# Study guide: a minibinder for a PRD domain-containing protein

The target is the PRD domain-containing protein from *Leuconostoc mesenteroides*; the sequence shown may be one domain of it.

Target sequence: MTQLIESALTLIRHDLLPDIDSSNLNYQRLIVHLRFFVDRLLDESHIQKGENSFDNVMSQHLSESLQKRYTSSYQCAQRVINYFEKQTKQKTGVNEQVYLTMHLQRIVDSSI

Starting binder, the first working design: MKSIRELLIEISKKYGISPEELEKNRDLVDEFADWAKVIVEKYNLDSKDEKKIVKAAVKFLKRFILN

Predicted structure:
Amino acid sequence: MTQLIESALTLIRHDLLPDIDSSNLNYQRLIVHLRFFVDRLLDESHIQKGENSFDNVMSQHLSESLQKRYTSSYQCAQRVINYFEKQTKQKTGVNEQVYLTMHLQRIVDSSI
Amino acid sequence: MKSIRELLIEISKKYGISPEELEKNRDLVDEFADWAKVIVEKYNLDSKDEKKIVKAAVKFLKRFILN
């Protein structure tokens, strides 16, 4: 887990947030979110929590909107997720793409 | 008729997000409201589907705030 989180943070620094470090409160929140994300992947659970047709519609449209509006944060999140999927042999849902993109964008917005 | 932002706040309270958490995360609330509005406009959703999209947005908001 620790190695997955460190590698993800390296990707994020390289692609999106070169100056982020442990002194930033949103950085600590990002680490917590990455740990929850990895925990869900490593659980190997195929139980899809509460997703119905309405949740899928929202998730799909959010993903499309994020890709257009926050392209850099979206691409960074995609690279992190691709890395996690490769290392864990698990697939993630679009909800996790949306969630991570928003966390990254919140940090981007606060770094201005 | 309630705005998307007002509906989002109302539903957020039903999902257990306190008024204090909503105030602390006002920028995020506005971001999710704008997001839901874009979807409503893009697909010309009626009020029933508007509420469903806002409810889905609240699920993401709750997860982000209470994480």

The structures and the verdicts on binding are all computed predictions of interface quality, and no experiment stands behind them.

## Ala56Leu and Ala57Arg

Q: Two neighbouring small residues on the binder's helix 3 are enlarged together, Ala56Leu to a greasy side chain and Ala57Arg to a long, positively charged one. What happens to predicted binding?

A: It is reduced, so the working design stays as it is. Neither the working design nor this candidate has a reliably predicted placement on the target, so there are no contacts to compare. The reason stays open, and the two edits cannot be told apart.

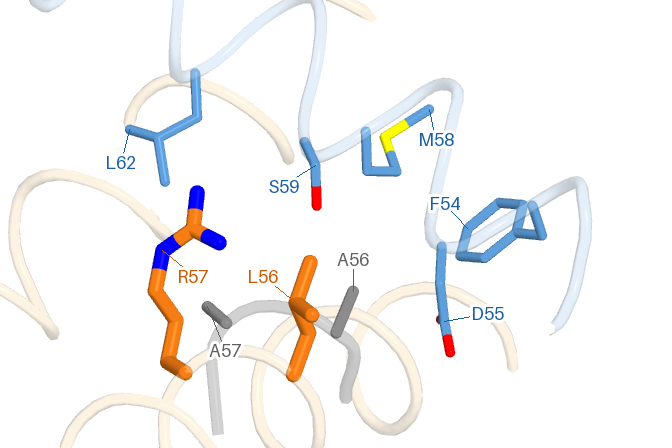
Close-up of the Ala56Leu and Ala57Arg edits, with the old side chains in gray, the new ones in orange and the target's Phe54, Asp55, Met58, Ser59 and Leu62 in blue. Here and below, any dashes link polar atoms that lie close in one sampled model; the text counts only contacts that most of the models share.

## Asp49Glu

Q: On helix 3 of the binder, Asp49Glu keeps the negative charge but lengthens the side chain. Does that matter?

A: Predicted binding is improved, and Glu49 joins the working design. Asp49 had no dependable contacts to read; Glu49 is modelled resting against the target's Phe54. The extra length may help it reach that ring, though this is an inference, since there is no earlier contact for comparison.

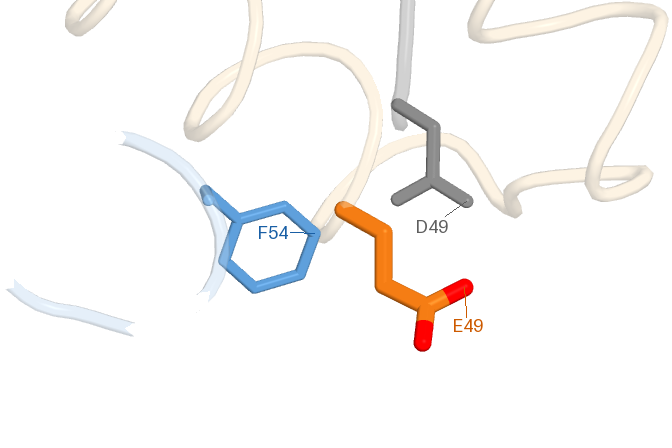
Close-up of the Asp49Glu edit beside the target's Phe54.

## Trp35Asp

Q: Trp35Asp, on the binder's helix 2, trades a large aromatic side chain for a small acidic one. Is that a loss or a gain?

A: A gain: predicted binding is improved, and Asp35 is carried forward. Trp35 packed against the target's His61, Leu62 and Leu66 and hydrogen-bonded to Ser65. Asp35 gives up Leu66 and Ser65 but still touches His61 and Leu62, adds a hydrogen bond to His61 and forms a salt bridge with Arg69. The likely reason is charge: an acid suits a spot next to the target's positive arginine.

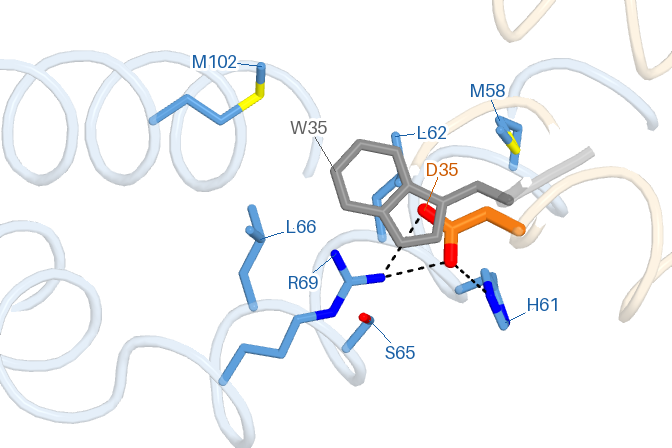
Close-up of the Trp35Asp edit with the target's Met58, His61, Leu62, Ser65, Leu66, Arg69 and Met102.

## Ile39Leu and Ala56Val

Q: Ile39Leu on helix 2 reshapes a greasy side chain without changing its size, while Ala56Val on helix 3 adds a little bulk. Both stay hydrophobic. How does the pair fare?

A: Predicted binding is greatly reduced, and the working design is kept. There, Ile39 sits against the target's Val57, Met58 and His61, and Ala56 against Asp55 and Met58. With both edits the model no longer places the binder reliably, so the new contacts cannot be read. Such mild changes do not explain so large a drop, and neither can be singled out.

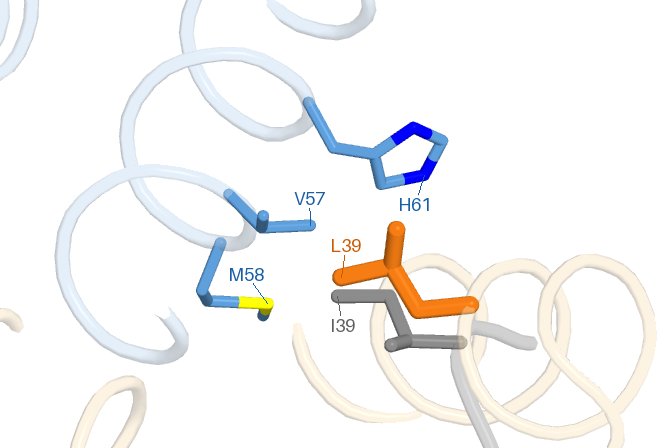
Close-up of the Ile39Leu edit with the target's Val57, Met58 and His61.

## Leu45Tyr

Q: Leu45Tyr puts an aromatic ring with a hydroxyl group in the loop between the binder's helices 2 and 3. Does predicted binding change?

A: It is improved, and Tyr45 enters the working design. The listed contact is the same before and after: residue 45 lies against the target's Phe54. What differs is the kind of contact, now ring against ring, which plausibly suits Phe54 better than leucine did.

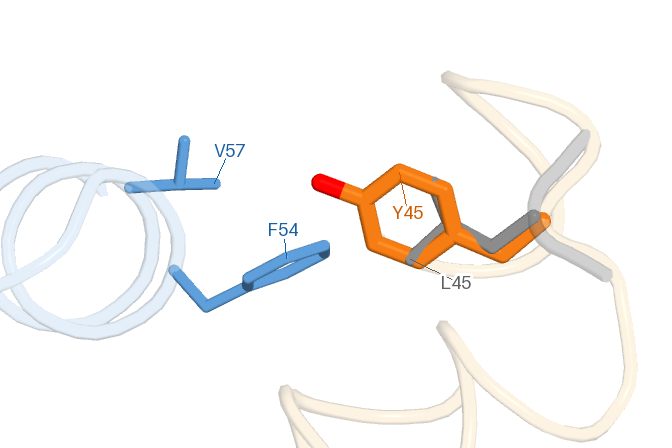
Close-up of the Leu45Tyr edit with the target's Phe54 and Val57.

## Tyr45Lys and Ile53Leu

Q: Tyr45Lys replaces the new loop ring with a flexible positive chain, and Ile53Leu alters the shape of a greasy residue on helix 3. What is the result?

A: Predicted binding is greatly reduced, and neither edit is kept. In the working design Tyr45 covers the target's Phe54, while Ile53 touches Phe54, Val57 and Met58. The candidate has no trustworthy placement, so its contacts are unknown. Losing the aromatic ring opposite Phe54 may contribute, but the two edits came together and the blame cannot be divided.

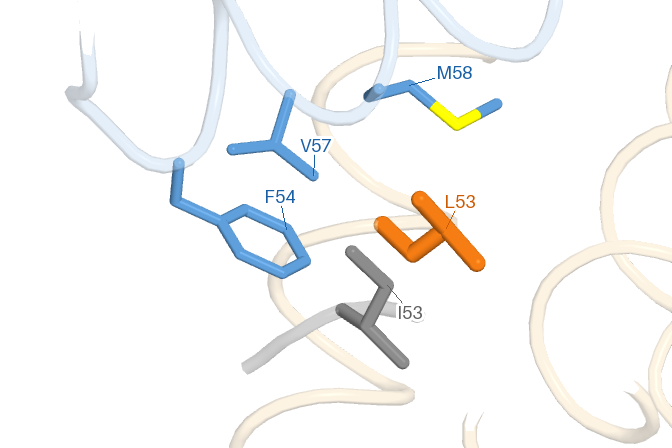
Close-up of the Ile53Leu edit with the target's Phe54, Val57 and Met58.

## Ile39Val and Ala57Arg

Q: Ile39Val trims a greasy residue on helix 2, and Ala57Arg puts a long, charged chain on helix 3. Does the working design tolerate them?

A: No, predicted binding is greatly reduced and the working design stands. Before the edits, Ile39 meets the target's Val57, Met58 and His61, and Ala57 rests on Met58. Afterwards no reliable placement remains. A charged chain is a poor match for greasy Met58, which is one possible reason, but the valine may matter as well.

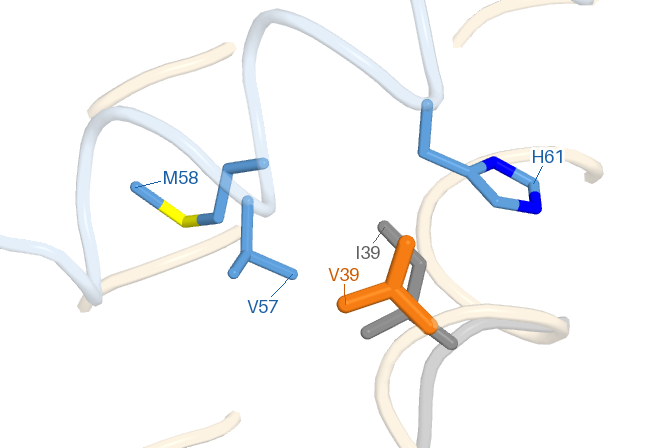
Close-up of the Ile39Val edit with the target's Val57, Met58 and His61.

## Ala56His and Ala57Phe

Q: Two small helix 3 residues become rings, Ala56His and Ala57Phe. Do the larger surfaces help?

A: Predicted binding is reduced, and both alanines stay. His56 keeps Ala56's contacts with the target's Asp55 and Met58, and adds hydrogen bonds to Asp55's backbone and to Ser59. Phe57 swaps Met58 for Leu62. Elsewhere, the binder's Tyr43 gains His61 and Tyr45 gains Met58, but Asp35 loses its hydrogen bond and packing with His61, and Val38 also leaves His61. The added bulk may shift the binder enough to cost those contacts; which ring is responsible is unclear.

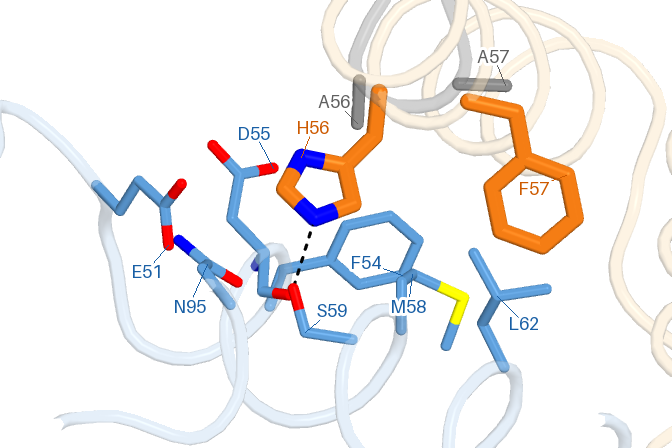
Close-up of the Ala56His and Ala57Phe edits with the target's Glu51, Phe54, Asp55, Met58, Ser59, Leu62 and Asn95.

## Asp27Lys and Tyr43Arg

Q: Two helix 2 residues become positively charged: Asp27Lys reverses a charge, and Tyr43Arg replaces a ring. Is this better or worse?

A: Better: predicted binding is improved, and both edits are carried forward. Asp27 had no steady contact with the target, and Lys27 gains only a slight one, with Tyr70. Tyr43 made a faint contact with the target's Val57; Arg43 packs against it more firmly, perhaps through the greasy part of its long chain. The credit belongs to the pair.

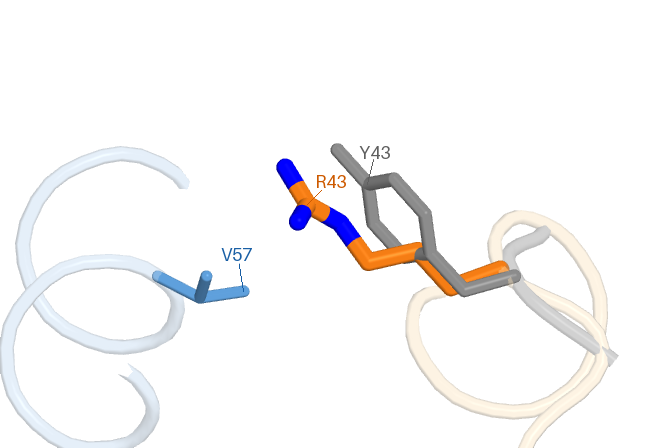
Close-up of the Tyr43Arg edit beside the target's Val57.

## Asp34Glu

Q: Asp34Glu lengthens an acidic side chain on helix 2. Does it shift predicted binding?

A: It is unchanged, and Asp34 stays. Asp34 has no steady contact with the target; Glu34 comes into light contact with Arg69, and the binder's Glu31 begins to pack against Tyr70. Since the charge is the same and the new contact slight, a flat result is reasonable.

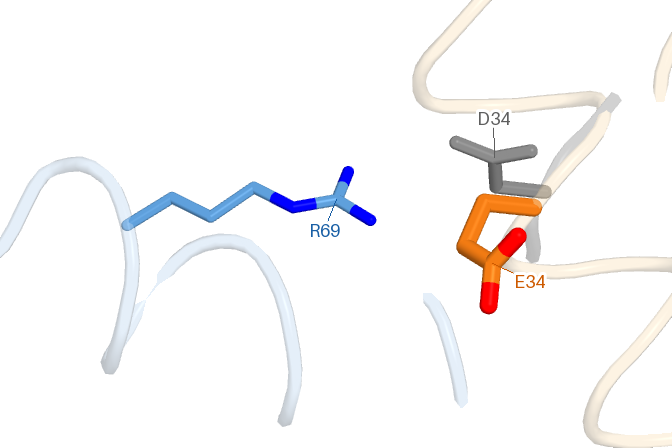
Close-up of the Asp34Glu edit beside the target's Arg69.

## Asp35Trp and Tyr45Leu

Q: Asp35Trp on helix 2 and Tyr45Leu in the loop put back two of the starting residues. What follows?

A: Predicted binding is greatly reduced, and the working design keeps Asp35 and Tyr45. Trp35 covers the target's His61, Leu62, Ser65 and Leu66 but lacks Asp35's hydrogen bond to His61 and salt bridge with Arg69. Leu45 still reaches Phe54. Nearby, the binder's Phe32 gains Met58 while Leu28 loses Met102. The lost charge pairing is a likely factor, though the edits are not separated here.

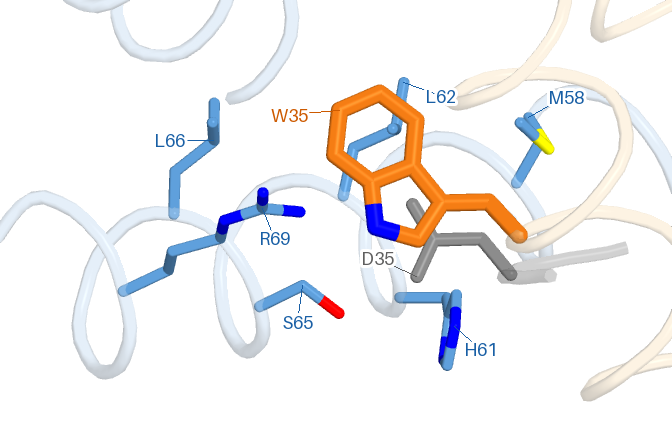
Close-up of the Asp35Trp edit with the target's Met58, His61, Leu62, Ser65, Leu66 and Arg69.

## Ile39Phe and Tyr45Leu

Q: Ile39Phe enlarges a greasy helix 2 residue, while Tyr45Leu removes the loop's ring. Does the extra surface make up for it?

A: It does not: predicted binding is greatly reduced, and both edits are dropped. Phe39 touches the same target residues as Ile39, namely Val57, Met58 and His61. Leu45, however, has no steady contact, where Tyr45 had Phe54. Arg43 loses Val57, and Asp35's side chain loses its hydrogen bond and packing with His61, leaving a hydrogen bond from Asp35's backbone. Phenylalanine's size may disturb these neighbours, but the leucine could share the blame.

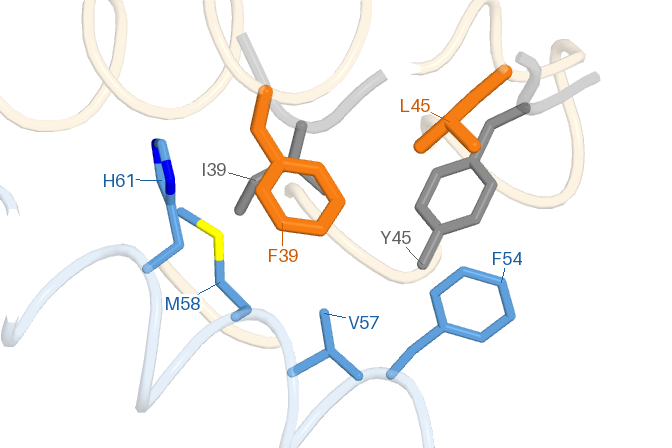
Close-up of the Ile39Phe and Tyr45Leu edits with the target's Phe54, Val57, Met58 and His61.

## Lys37Tyr and Phe60Ile

Q: Lys37Tyr swaps a charge for a ring on helix 2, and Phe60Ile shrinks a greasy residue on helix 3. Which way does predicted binding move?

A: Up: it is improved, and both edits join the working design. Residue 37 has no steady target contact before or after. Phe60 met the target's Met58, Ser59, Leu62, Asn95, Val98 and Tyr99, whereas Ile60 keeps only Leu62 and Tyr99. The binder's Glu31 gains Tyr70. Fewer contacts at position 60 do not explain a gain, and the pair was not split.

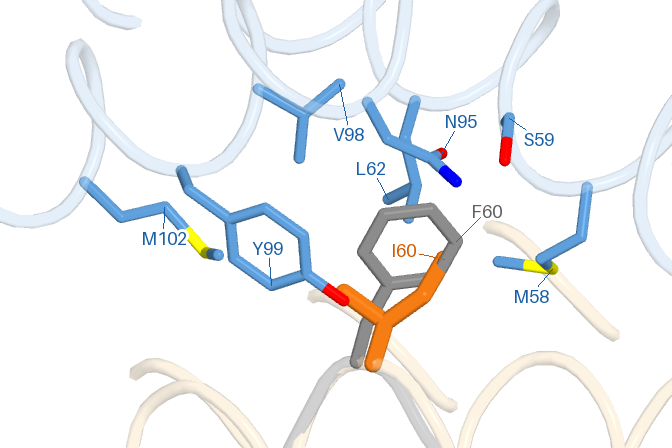
Close-up of the Phe60Ile edit with the target's Met58, Ser59, Leu62, Asn95, Val98, Tyr99 and Met102.

## Asp34Glu and Ile53Thr

Q: Asp34Glu returns on helix 2, now with Ile53Thr, which makes a helix 3 residue smaller and more polar. What is the effect?

A: Predicted binding is unchanged, and the working design stays. Residue 34 touches the target's Arg69 only lightly, as before. Ile53 packs against Phe54, Val57 and Met58; Thr53 keeps faint contact with Phe54 and Met58 alone. The contacts weaken without a predicted cost, which they do not explain.

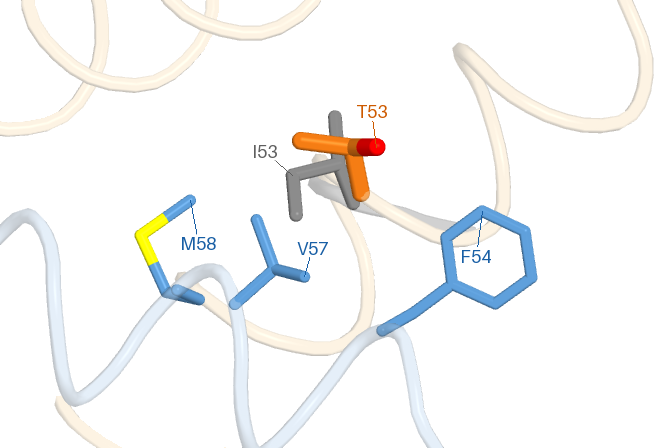
Close-up of the Ile53Thr edit with the target's Phe54, Val57 and Met58.

## Ile53Thr and Ala57Met

Q: Ile53Thr appears again, this time beside Ala57Met, which lengthens a greasy side chain on helix 3. Is the outcome similar?

A: No, predicted binding is greatly reduced, and neither edit is kept. Ile53's contacts with the target's Phe54, Val57 and Met58, and Ala57's with Met58, can no longer be traced, because the candidate has no dependable placement. Ile53Thr did no predicted harm alongside Asp34Glu, so suspicion falls on the bulkier Met57, or on the combination.

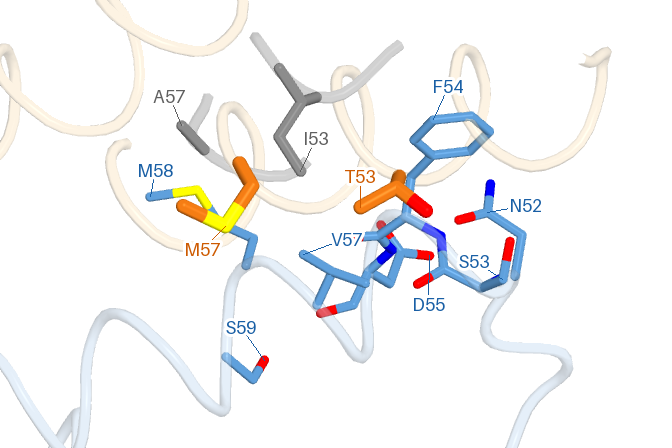
Close-up of the Ile53Thr and Ala57Met edits, with the variant laid onto the earlier design's pose, and the target's Asn52, Ser53, Phe54, Asp55, Val57, Met58 and Ser59.

## Arg5Glu and Asp34Glu

Q: Arg5Glu reverses a charge on helix 1, and Asp34Glu again lengthens the helix 2 acid. Does predicted binding respond?

A: It is unchanged, and neither edit is adopted. Residue 5 has no steady target contact either way. Glu34 now forms a salt bridge with the target's Arg69, where Asp34 only grazed it. Asp35 already pairs with that arginine, so a second acid may add little.

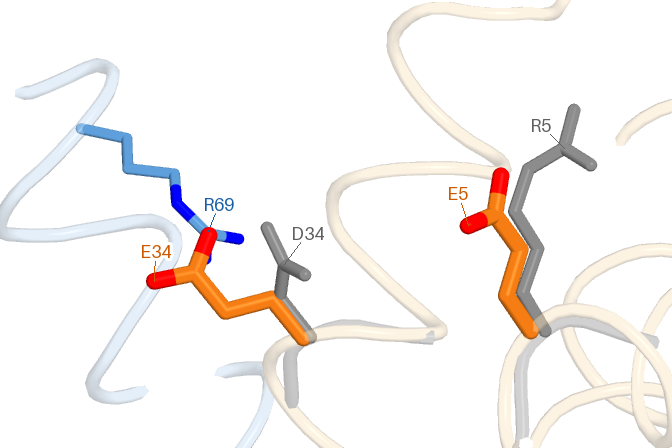
Close-up of the Asp34Glu and Arg5Glu edits with the target's Arg69.

## The overall best

The best design is the one reached with Lys37Tyr and Phe60Ile. It also carries Asp49Glu, Trp35Asp, Leu45Tyr, Asp27Lys and Tyr43Arg, and its predicted binding is far better than the starting design's.

Final binder: MKSIRELLIEISKKYGISPEELEKNRKLVDEFADDAYVIVEKRNYDSKEEKKIVKAAVKILKRFILN

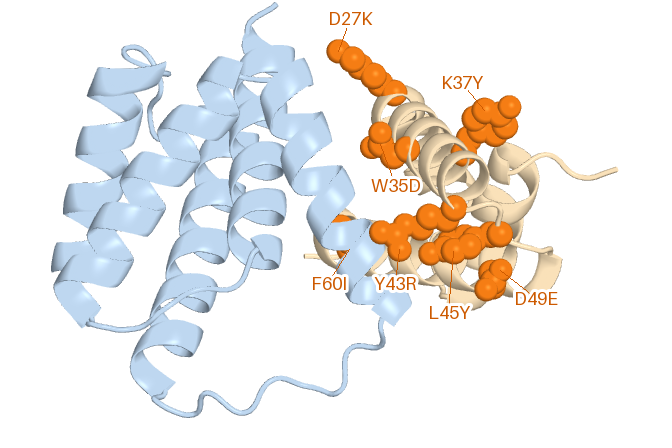
The whole final complex, with the target in pale blue, the binder in pale orange and the side chains that differ from the start as orange spheres.

## What this target wants from a binder

The predictions favor a greasy centre with charges matched around it. Binder Ile39 and Ile53 cover the target's Val57 and Met58. Ile39 looks least replaceable: leucine, valine and phenylalanine all came with large predicted losses, though always beside another edit. Position 53 is less strict, since threonine was tolerated in one pairing.

Facing the target's Phe54, the predictions favor an aromatic Tyr45 and the longer acid Glu49, each supported by a single edit. Near His61 and Arg69 they favor Asp35 over tryptophan. At position 34, either acid serves equally well.

Ala56 and Ala57 are best left small. Every larger replacement came with a predicted loss, though never tested alone. Ile60 is favored only as a partner of Tyr37.

Other modelled contacts were never varied: Leu28, Phe32 and Phe64 supply greasy surface around Met102, Lys59 pairs with Asp55, and Arg63 pairs with Glu96 despite lying near the target's like-charged Arg40. Keeping them is sensible but untested. Above all, the predictions warn against bulk at 56 and 57, and against judging an edit by how much surface it touches.